# Replacements in an antibody against Drosophila Gyc89Da

The starting design was an antibody Fv with no reliably predicted position on its target, the soluble guanylate cyclase 89Da (Gyc89Da) of Drosophila melanogaster.

Starting design: VH: EVQLVESGGGLVQPGGSLRLSCAASGFTFSKYWMHWLRQVPGKGPVWVSRIYSSGTRTTYADSVRGRFTISRDNANNTLFLQMNSLRADDTALYFCAKVYKGSWYFDYWGQGTPVTVSS VL: EIVLTQSPVTLSVSPGERVTLSCRASQSVDSWLAWYQQKLGQGPRLLIYGASTRATDIPARFSGSGSETEFTLTISSLQSEDFAVYYCQQYDYWPFTFGQGTKLEIK

Target: MYGMLYESVQHYVQEEYGVDIWRKVCHIIDCKHNSFKTHQIYPDKLMPDIAEALSACTGESFDFCMNFFGRCFVRFFSNFGYDKMIRSTGRYFCDFLQSIDNIHLIMRFTYPKMKSPSMQLTNMDDNGAVILYRSSRTGMSKYLIGQMTEVAREFYGLEIKAYVIESQNDISGGTAGPIKLTDGPLTVIVKYRLDFD

Folding the sequences together gives this model.
């Protein structure tokens, strides 16, 4: 993941929990970074490692920490003027949902090595929407729910409930018996329901 | 100067309820996380609950989860602890405490309000 | 959960003496340790945080040292107002816990 994602986590963990908690988290995960470089690539495992350490330091659940980090990223976007890009997708939250893949394409001019998920709005009604998510990353469902919930609230004044209704090849996906990892890359497929309130 | 003043303690029967209050002054209350702790005589303090500065997040010790509710009124600089389904082992002196932002040591405590749960 | 064991449980001493109180943690807490003083009928008063940093308005006769699992609070010359119960607290790992206390009483 790009360092901008980890900068957002560092910034909002320090704001919410303080500098001492952030230093403790870094000590637990043996992270030597005083700061993250916005355009540098860091290991993907760093995100759940930070969440686990923060959970240990604060008593918040791992799932809450991952959701919080998703919210942090959206708040961090507003600091760089990306709020104007999000608002330009249309008047309604579903206009944003239909535009996510295009937003990721625009961001690749600045972040050319970005591995963005595919996010397709498959159903829409008066009470909500369904998003079909495809990615090479596992374990990101709570992070994504945090992102979608925060965008809805901050940019559209909309309270939503987002949850997984179907998943394939994710670490939280159920299979009978012991799971044997395949040698090839798997596409993680998750179907999210978004209930509008 | 920082002051924390607890009130609302008393004698109550098992299964009863009490609402503790903590009046805060001498600092910008809305910027600080607040905690309740309790202490049985002759023992060290035990953490009970915390509430974040905005009041939107709360956390509880397992022994009180589902029975106690922490809340705050930032407009009136007051912290509350609603205690329901009280048990004999909830008998203690109850303190509110302030932390420095993001720290987990308690730089100021109140005098405590006693809660006794007995038949 | 991290258990803090304080020793001695009770210490009888005279004013002017140098005292050392001990706190031992069941696992490393790095330097995330605080010390409190509690007098009868009062709330705890923060003395030391970060194992060795004196809190605001704490007299220089109070000093803290140690790291990892072994910590000490030293009072270099006891004053009459120093007779109280002293507690250590770790704030490294959730849940944050206190020691059982050391009572410092007049001999």
């Amino acid at each position: 993941m790009y360092g901008m994602l980890y900068e957002s986590v560092q910034h909002y963990v320090q704001e919410e929990y303080g500098v001492d908690i952030w230093r403790k988290v870094c000590h637990i995960i043996d992270c030597k970074h005083n700061s993250f470089k916005t355009h540098q690539i860091y290991p993907d495992k760093l995100m759940p490692d930070i969440a686990e350490a923060l959970s240990a330091c604060t008593g918040e659940s791992f799932d809450f920490c991952m959701n919080f980090f998703g919210r942090c990223f959206v708040r961090f976007f507003s600091n760089f003027g990306y709020d104007k890009m999000i608002r330009s997708t249309g008047r309604y939250f579903c206009d944003f949902l239909q535009s996510i893949d295009n937003i990721h394409l625009i961001m690749r001019f600045t972040y050319p090595k970005m591995k963005s998920p595919s996010m397709q709005l498959t159903n829409m009604d008066d009470n909500g929407a369904v998003i079909l998510y495809r990615s090479s990353r596992t374990g990101m469902s709570k992070y994504l729910i945090g992102q979608m919930t925060e965008v809805a609230r901050e940019f559209y004044g909309l309270e939503i409930k987002a949850y997984v209704i179907e998943s394939q090849n994710d670490i939280s996906g159920g299979t009978a018996g012991p799971i044997k990892l395949t040698d090839g890359p798997l596409t993680v497929i998750v179907k999210y329901r978004l209930d509008f309130d | 100067e920082v002051q924390l003043v607890e009130s609302g303690g008393g004698l109550v029967q098992p299964g009863g309820s009490l609402r503790l209050s903590c009046a805060a002054s001498g600092f910008t209350f809305s910027k600080y996380w607040m905690h309740w702790l309790r202490q049985v005589p002759g023992k060290g303090p035990v953490w009970v609950s915390r509430i974040y500065s905005s009041g939107t997040r709360t956390t509880y010790a397992d022994s009180v989860r589902g029975r106690f509710t922490i809340s705050r009124d930032n407009a009136n600089n007051t912290l509350f602890l609603q205690m329901n389904s009280l048990r004999a082992d909830d008998t203690a002196l109850y303190f509110c405490a302030k932390v420095y932002k993001g720290s987990w040591y308690f730089d100021y405590w109140g005098q405590g309000t006693p809660v006794t749960v007995s038949s | 959960e991290i258990v803090l064991t304080q020793s001695p449980v009770t210490l009888s001493v005279s004013p002017g003496e140098r005292v050392t109180l001990s706190c031992r943690a069941s696992q490393s807490v790095d330097s995330w340790l605080a010390w409190y003083q509690q007098k009868l009928g009062q709330g705890p008063r923060l003395l030391i945080y970060g194992a060795s940093t004196r809190a605001t308005d704490i007299p220089a006769r109070f000093s803290g040292s140690g790291s990892e699992t072994e910590f000490t609070l030293t009072i270099s010359s006891l004053q009459s107002e120093d007779f109280a119960v002293y507690y250590c607290q770790q704030y490294d790992y959730w849940p944050f816990t206190f020691g059982q206390g050391t009572k410092l009483e007049i001999k």

Every structure and effect on binding here was computed, so each is a plausible guess rather than a measurement. H: and L: mark the antibody's heavy and light chains, unprefixed residues belong to the target, and numbering is sequential along each chain. Each mutant was made from the best design so far, the incumbent, and compared with it.

## H:Ser54 to Asp, L:Trp32 to Tyr, L:Tyr91 to Trp, L:Phe96 to Tyr

Versus the starting design, this mutant was predicted to bind better, and it became the incumbent. It added a negative charge to CDR-H2 and exchanged aromatics in CDR-L1 and CDR-L3. Neither design could be placed with confidence, so no contact explained the gain.

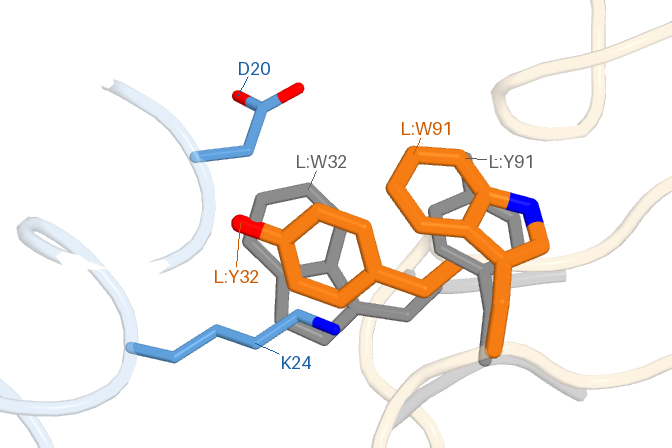
L:Trp32 to Tyr and L:Tyr91 to Trp are shown with target Asp20 and Lys24, with old side chains gray, new ones orange and target residues blue. These views use one predicted model apiece and draw its polar contacts as dashes; the text follows the consensus of the predictions, so the two can differ.

## H:Arg57 to Leu, H:Trp104 to Asp

This pair underperformed the incumbent in the prediction and was dropped. CDR-H2 lost a positive charge, and CDR-H3 traded a large ring for a small acid. With the placement still uncertain, either could have been responsible.

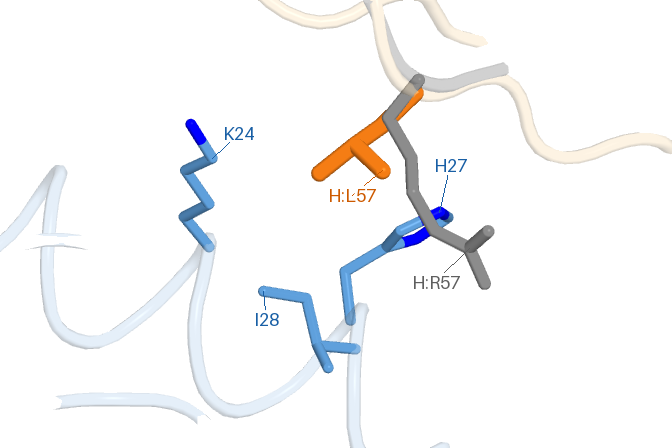
H:Arg57 to Leu is shown with target Lys24, His27 and Ile28, the old binder superimposed on the new pose.

## H:Tyr52 to Trp, L:Trp91 to Tyr

These replacements were computed to be affinity-reducing and were discarded. One aromatic grew in CDR-H2 while another shrank in CDR-L3, but there were no dependable contacts to interpret.

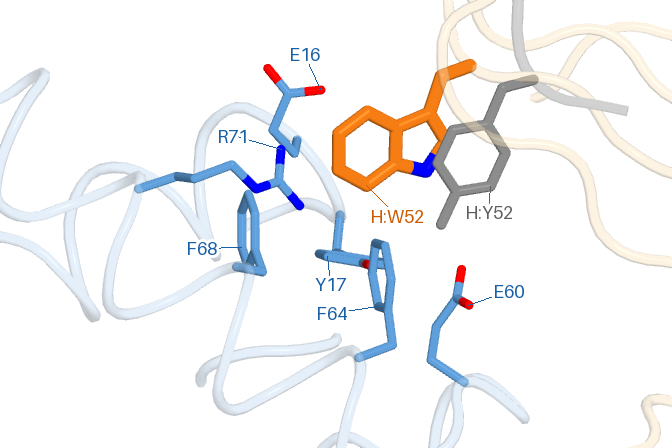
H:Tyr52 to Trp is shown among target residues including Glu16, Tyr17, Glu60 and Phe64.

## H:Asp54 to Ser

On this prediction, restoring the serine alone would make binding weaker, so H:Asp54 stayed. The acid apparently helped at this stage, though the unsettled structures could not show how.

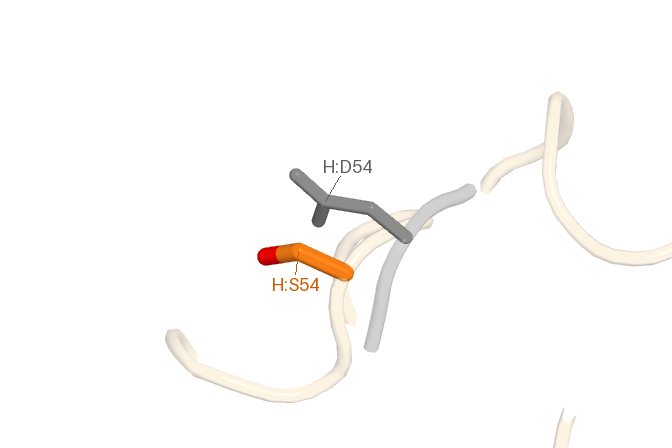
H:Asp54 to Ser is shown with no target residue close enough to draw.

## H:Thr56 to Lys, H:Thr59 to Asn, H:Lys98 to Arg

Placed in the incumbent, these replacements gave a large favorable shift in predicted binding, and all were carried forward. The antibody now had a credible position on the target. H:Asn59 in CDR-H2 hydrogen-bonded to target Glu60, a natural pairing of amide and carboxylate. H:Lys56 in the same loop and H:Arg98 in CDR-H3 made no consistent contact, but might have acted through charge or loop shape, so the credit belonged to the set.

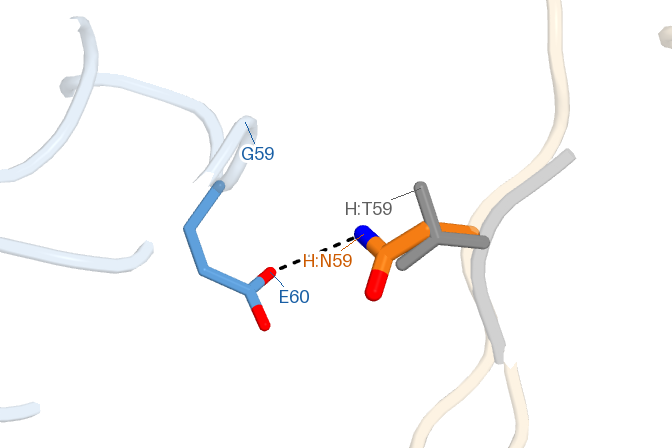
H:Thr59 to Asn is shown with target Gly59 and Glu60.

## H:Gly102 to Val, L:Tyr32 to Glu

Against the incumbent, this mutant was expected to bind far worse, and it was set aside. H:Gly102 in CDR-H3 had grazed target Tyr17 and Gly18, while L:Tyr32 had rested against Asp20 and Lys24. Afterward, the antibody could no longer be placed reliably. Valine may have crowded or stiffened the loop, and glutamate both removed a packing ring and risked repulsion from Asp20.

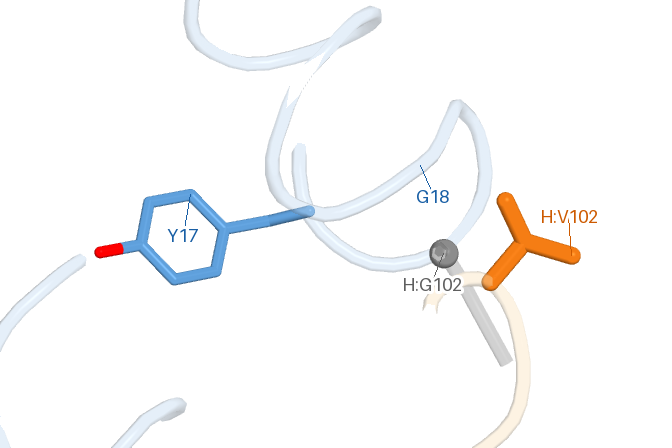
H:Gly102 to Val is shown with target Tyr17 and Gly18.

## H:Gly102 to Asp, H:Trp104 to Gln

This pair fell far short of the incumbent in predicted binding and was rejected. H:Trp104 had hydrogen-bonded to the backbone of target Tyr17 and lain against Tyr17, Ile21 and Thr58. The mutant had no dependable placement. Glutamine can donate a hydrogen bond but probably could not replace the broad indole surface, and aspartate may have fitted poorly where glycine had skimmed the target.

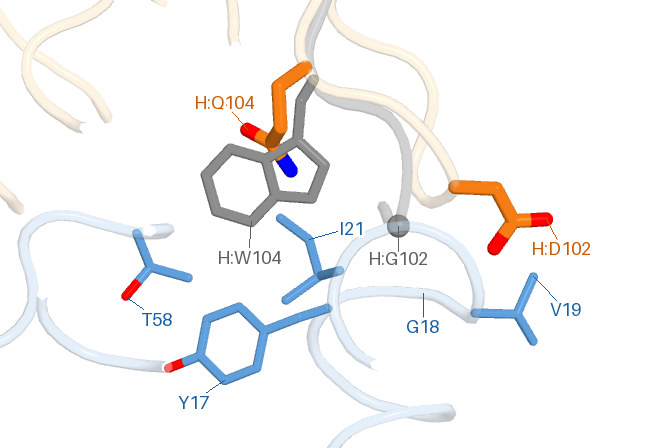
H:Trp104 to Gln and H:Gly102 to Asp are shown with target Tyr17, Gly18, Val19, Ile21 and Thr58.

## H:Lys56 to Thr, H:Val99 to Ala, L:Trp91 to Tyr

This set was modelled as strongly affinity-reducing, and the incumbent stood. L:Trp91 had packed against target Asp20 and hydrogen-bonded through its own backbone to Lys24. Neither H:Lys56 nor H:Val99, in CDR-H3, had held a stable contact. The mutant's position became uncertain, and this comparison could not separate lost packing from indirect heavy-chain effects.

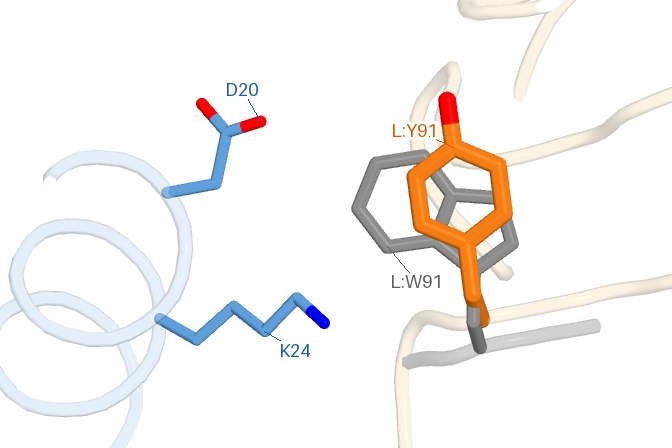
L:Trp91 to Tyr is shown with target Asp20 and Lys24.

## H:Ser103 to His, L:Trp91 to Tyr

By this prediction, the pair would make binding stronger, and the mutant became the incumbent. L:Tyr91 gave up the packing against target Asp20 but kept the backbone hydrogen bond to Lys24. In CDR-H3, neither H:Ser103 nor H:His103 engaged the target steadily. The contacts left the gain unexplained, but L:Trp91 was evidently dispensable here.

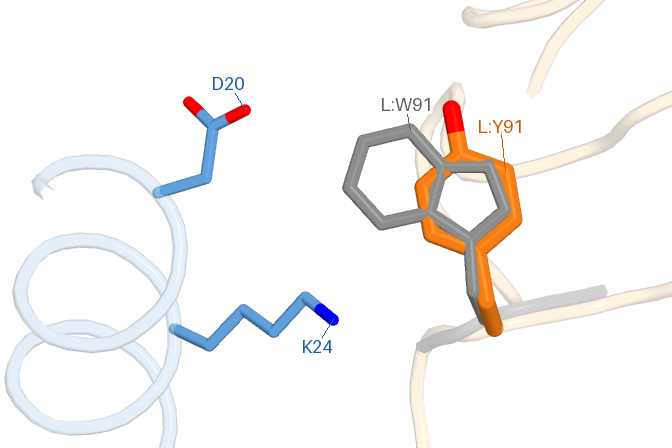
L:Trp91 to Tyr is shown beside target Asp20 and Lys24.

## H:Ser53 to Thr, H:Val99 to Ala, L:Asp30 to Glu

Introduced into the incumbent, these replacements shifted predicted binding unfavorably and were not kept. Where L:Asp30 had lacked a steady partner, the longer L:Glu30 in CDR-L1 hydrogen-bonded to and packed against target His27. L:Tyr96 also gained a hydrogen bond to Lys24. Neither heavy-chain position had a lasting contact before or after, so the loss had no visible cause, and added contacts had not guaranteed improvement.

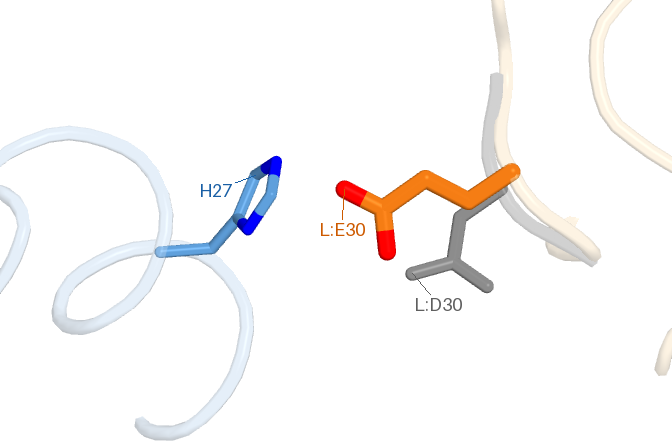
L:Asp30 to Glu is shown with target His27.

## H:Asp54 to Ser, H:Lys56 to His, L:Gln89 to Leu

This mutant was predicted to bind about as well as the incumbent, which stayed. None of these CDR-H2 and CDR-L3 positions touched the target consistently in either design. Elsewhere, H:Tyr52 gained a hydrogen bond to target Tyr17, H:Arg57 packed against Glu60, and L:Asp92 formed a salt bridge with Lys24, without net benefit.

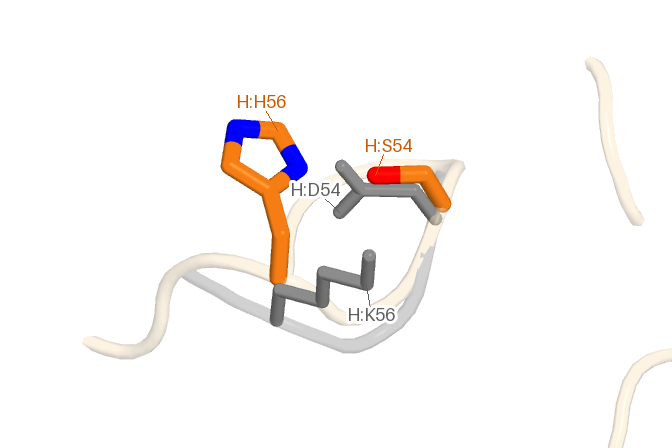
H:Asp54 to Ser and H:Lys56 to His are shown with no target residue near enough to draw.

## H:Asp54 to Ser, H:Lys56 to Tyr

This pair roughly matched the incumbent in computed binding and was not adopted. H:Tyr56 brushed target Glu16, where lysine had made no steady contact, and H:Ser54 was as unengaged as the aspartate. The extra contacts of H:Tyr52 with Tyr17 and H:Arg57 with Glu60 reappeared.

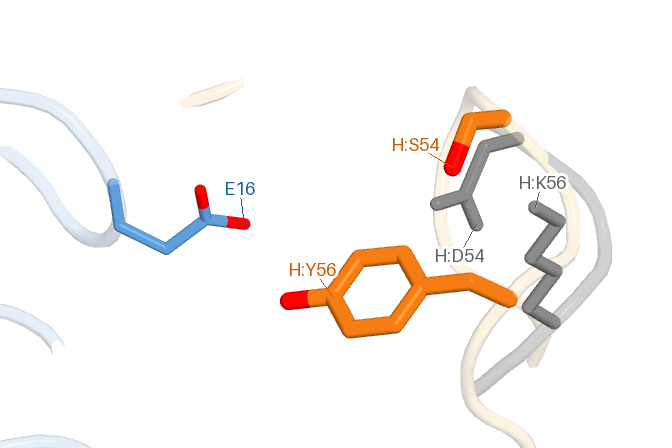
H:Lys56 to Tyr and H:Asp54 to Ser are shown with target Glu16.

## H:His35 to Tyr, H:Asp54 to Ser

These replacements were predicted to be about affinity-neutral, leaving the incumbent in place. Neither the CDR-H1 site nor the CDR-H2 site had a stable target contact before or after, and H:Tyr52 and H:Arg57 made the same extra contacts again. The earlier advantage of H:Asp54 had perhaps depended on the surrounding sequence, or its loss was now being offset.

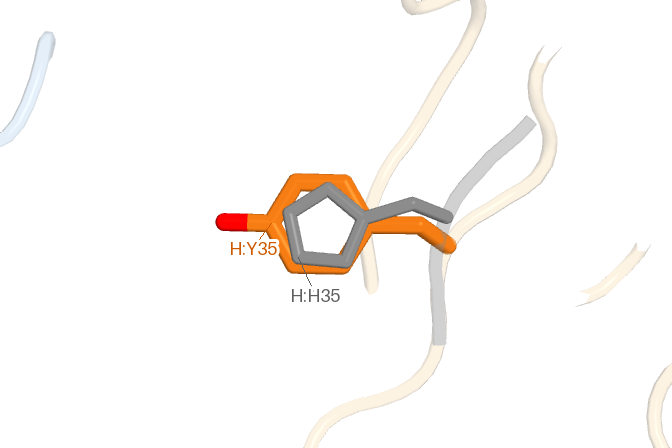
H:His35 to Tyr is shown with no target residue within drawing distance.

## H:Lys56 to Thr, H:Val99 to Ala

On this prediction, the pair would make binding far weaker, and it was dropped. Neither position contacted the target steadily in either design, which suggested an indirect cause. Every mutant carrying H:Ala99 had lost ground, so valine may have supported CDR-H3. Histidine and tyrosine had been tolerated in place of H:Lys56, arguing against a need for its charge, though branched threonine might have suited that site poorly. Neither replacement was tested alone.

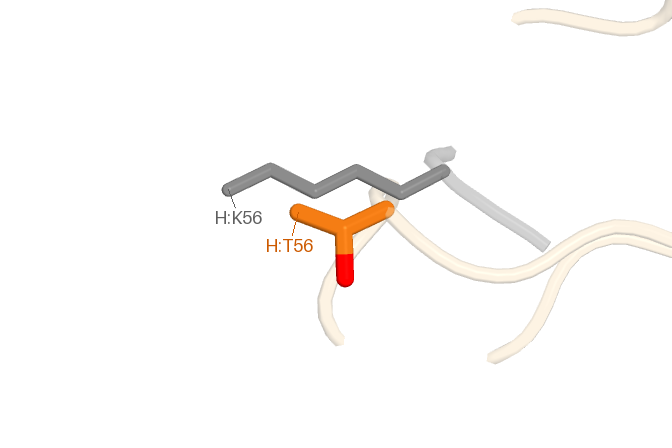
H:Lys56 to Thr is shown with no target residue close enough to include.

## The overall best design

The best design came from H:Ser103 to His with L:Trp91 to Tyr: VH: EVQLVESGGGLVQPGGSLRLSCAASGFTFSKYWMHWLRQVPGKGPVWVSRIYSDGKRTNYADSVRGRFTISRDNANNTLFLQMNSLRADDTALYFCARVYKGHWYFDYWGQGTPVTVSS VL: EIVLTQSPVTLSVSPGERVTLSCRASQSVDSYLAWYQQKLGQGPRLLIYGASTRATDIPARFSGSGSETEFTLTISSLQSEDFAVYYCQQYDYWPYTFGQGTKLEIK

It differed from the start by H:Asp54, H:Lys56, H:Asn59, H:Arg98, H:His103, L:Tyr32 and L:Tyr96. It was predicted to bind far better than the start, through an interface modelled with moderate confidence.

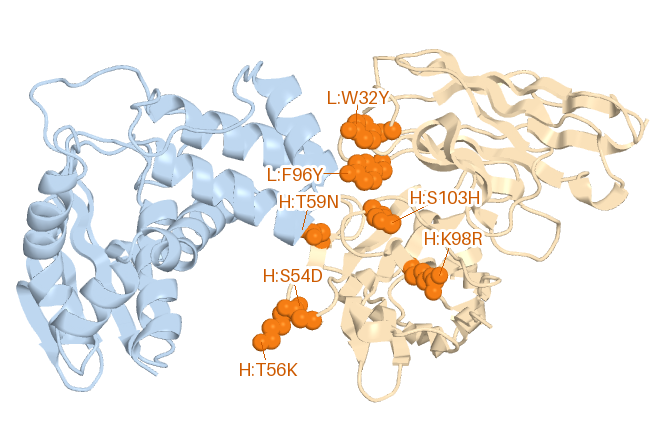
The whole final complex is shown with the target pale blue, the binder pale orange and side chains differing from the start as orange spheres.

## What this target wanted from a binder

The predictions favored positive charges and hydrogen-bond donors around target Glu60. H:Arg50 and H:Arg57 formed salt bridges with it, while H:Tyr52 and H:Asn59 supplied hydrogen bonds.

They also favored aromatics against the target's helices: H:Trp104 on Tyr17, Ile21 and Thr58, H:Tyr52 on Tyr17, L:Tyr32 on Asp20 and Lys24, and L:Tyr93 on Ile28. L:Trp94, L:Tyr96 and H:Arg50 hydrogen-bonded to the target backbone at Ala56, Cys57 and Thr58, respectively. These roles were read from the model rather than tested singly.

Judging from combined replacements, the changes to avoid were stripping the ring from H:Trp104 or L:Tyr32, enlarging H:Gly102, and pairing H:Thr56 with H:Ala99, even though that pair made no steady contact with the target.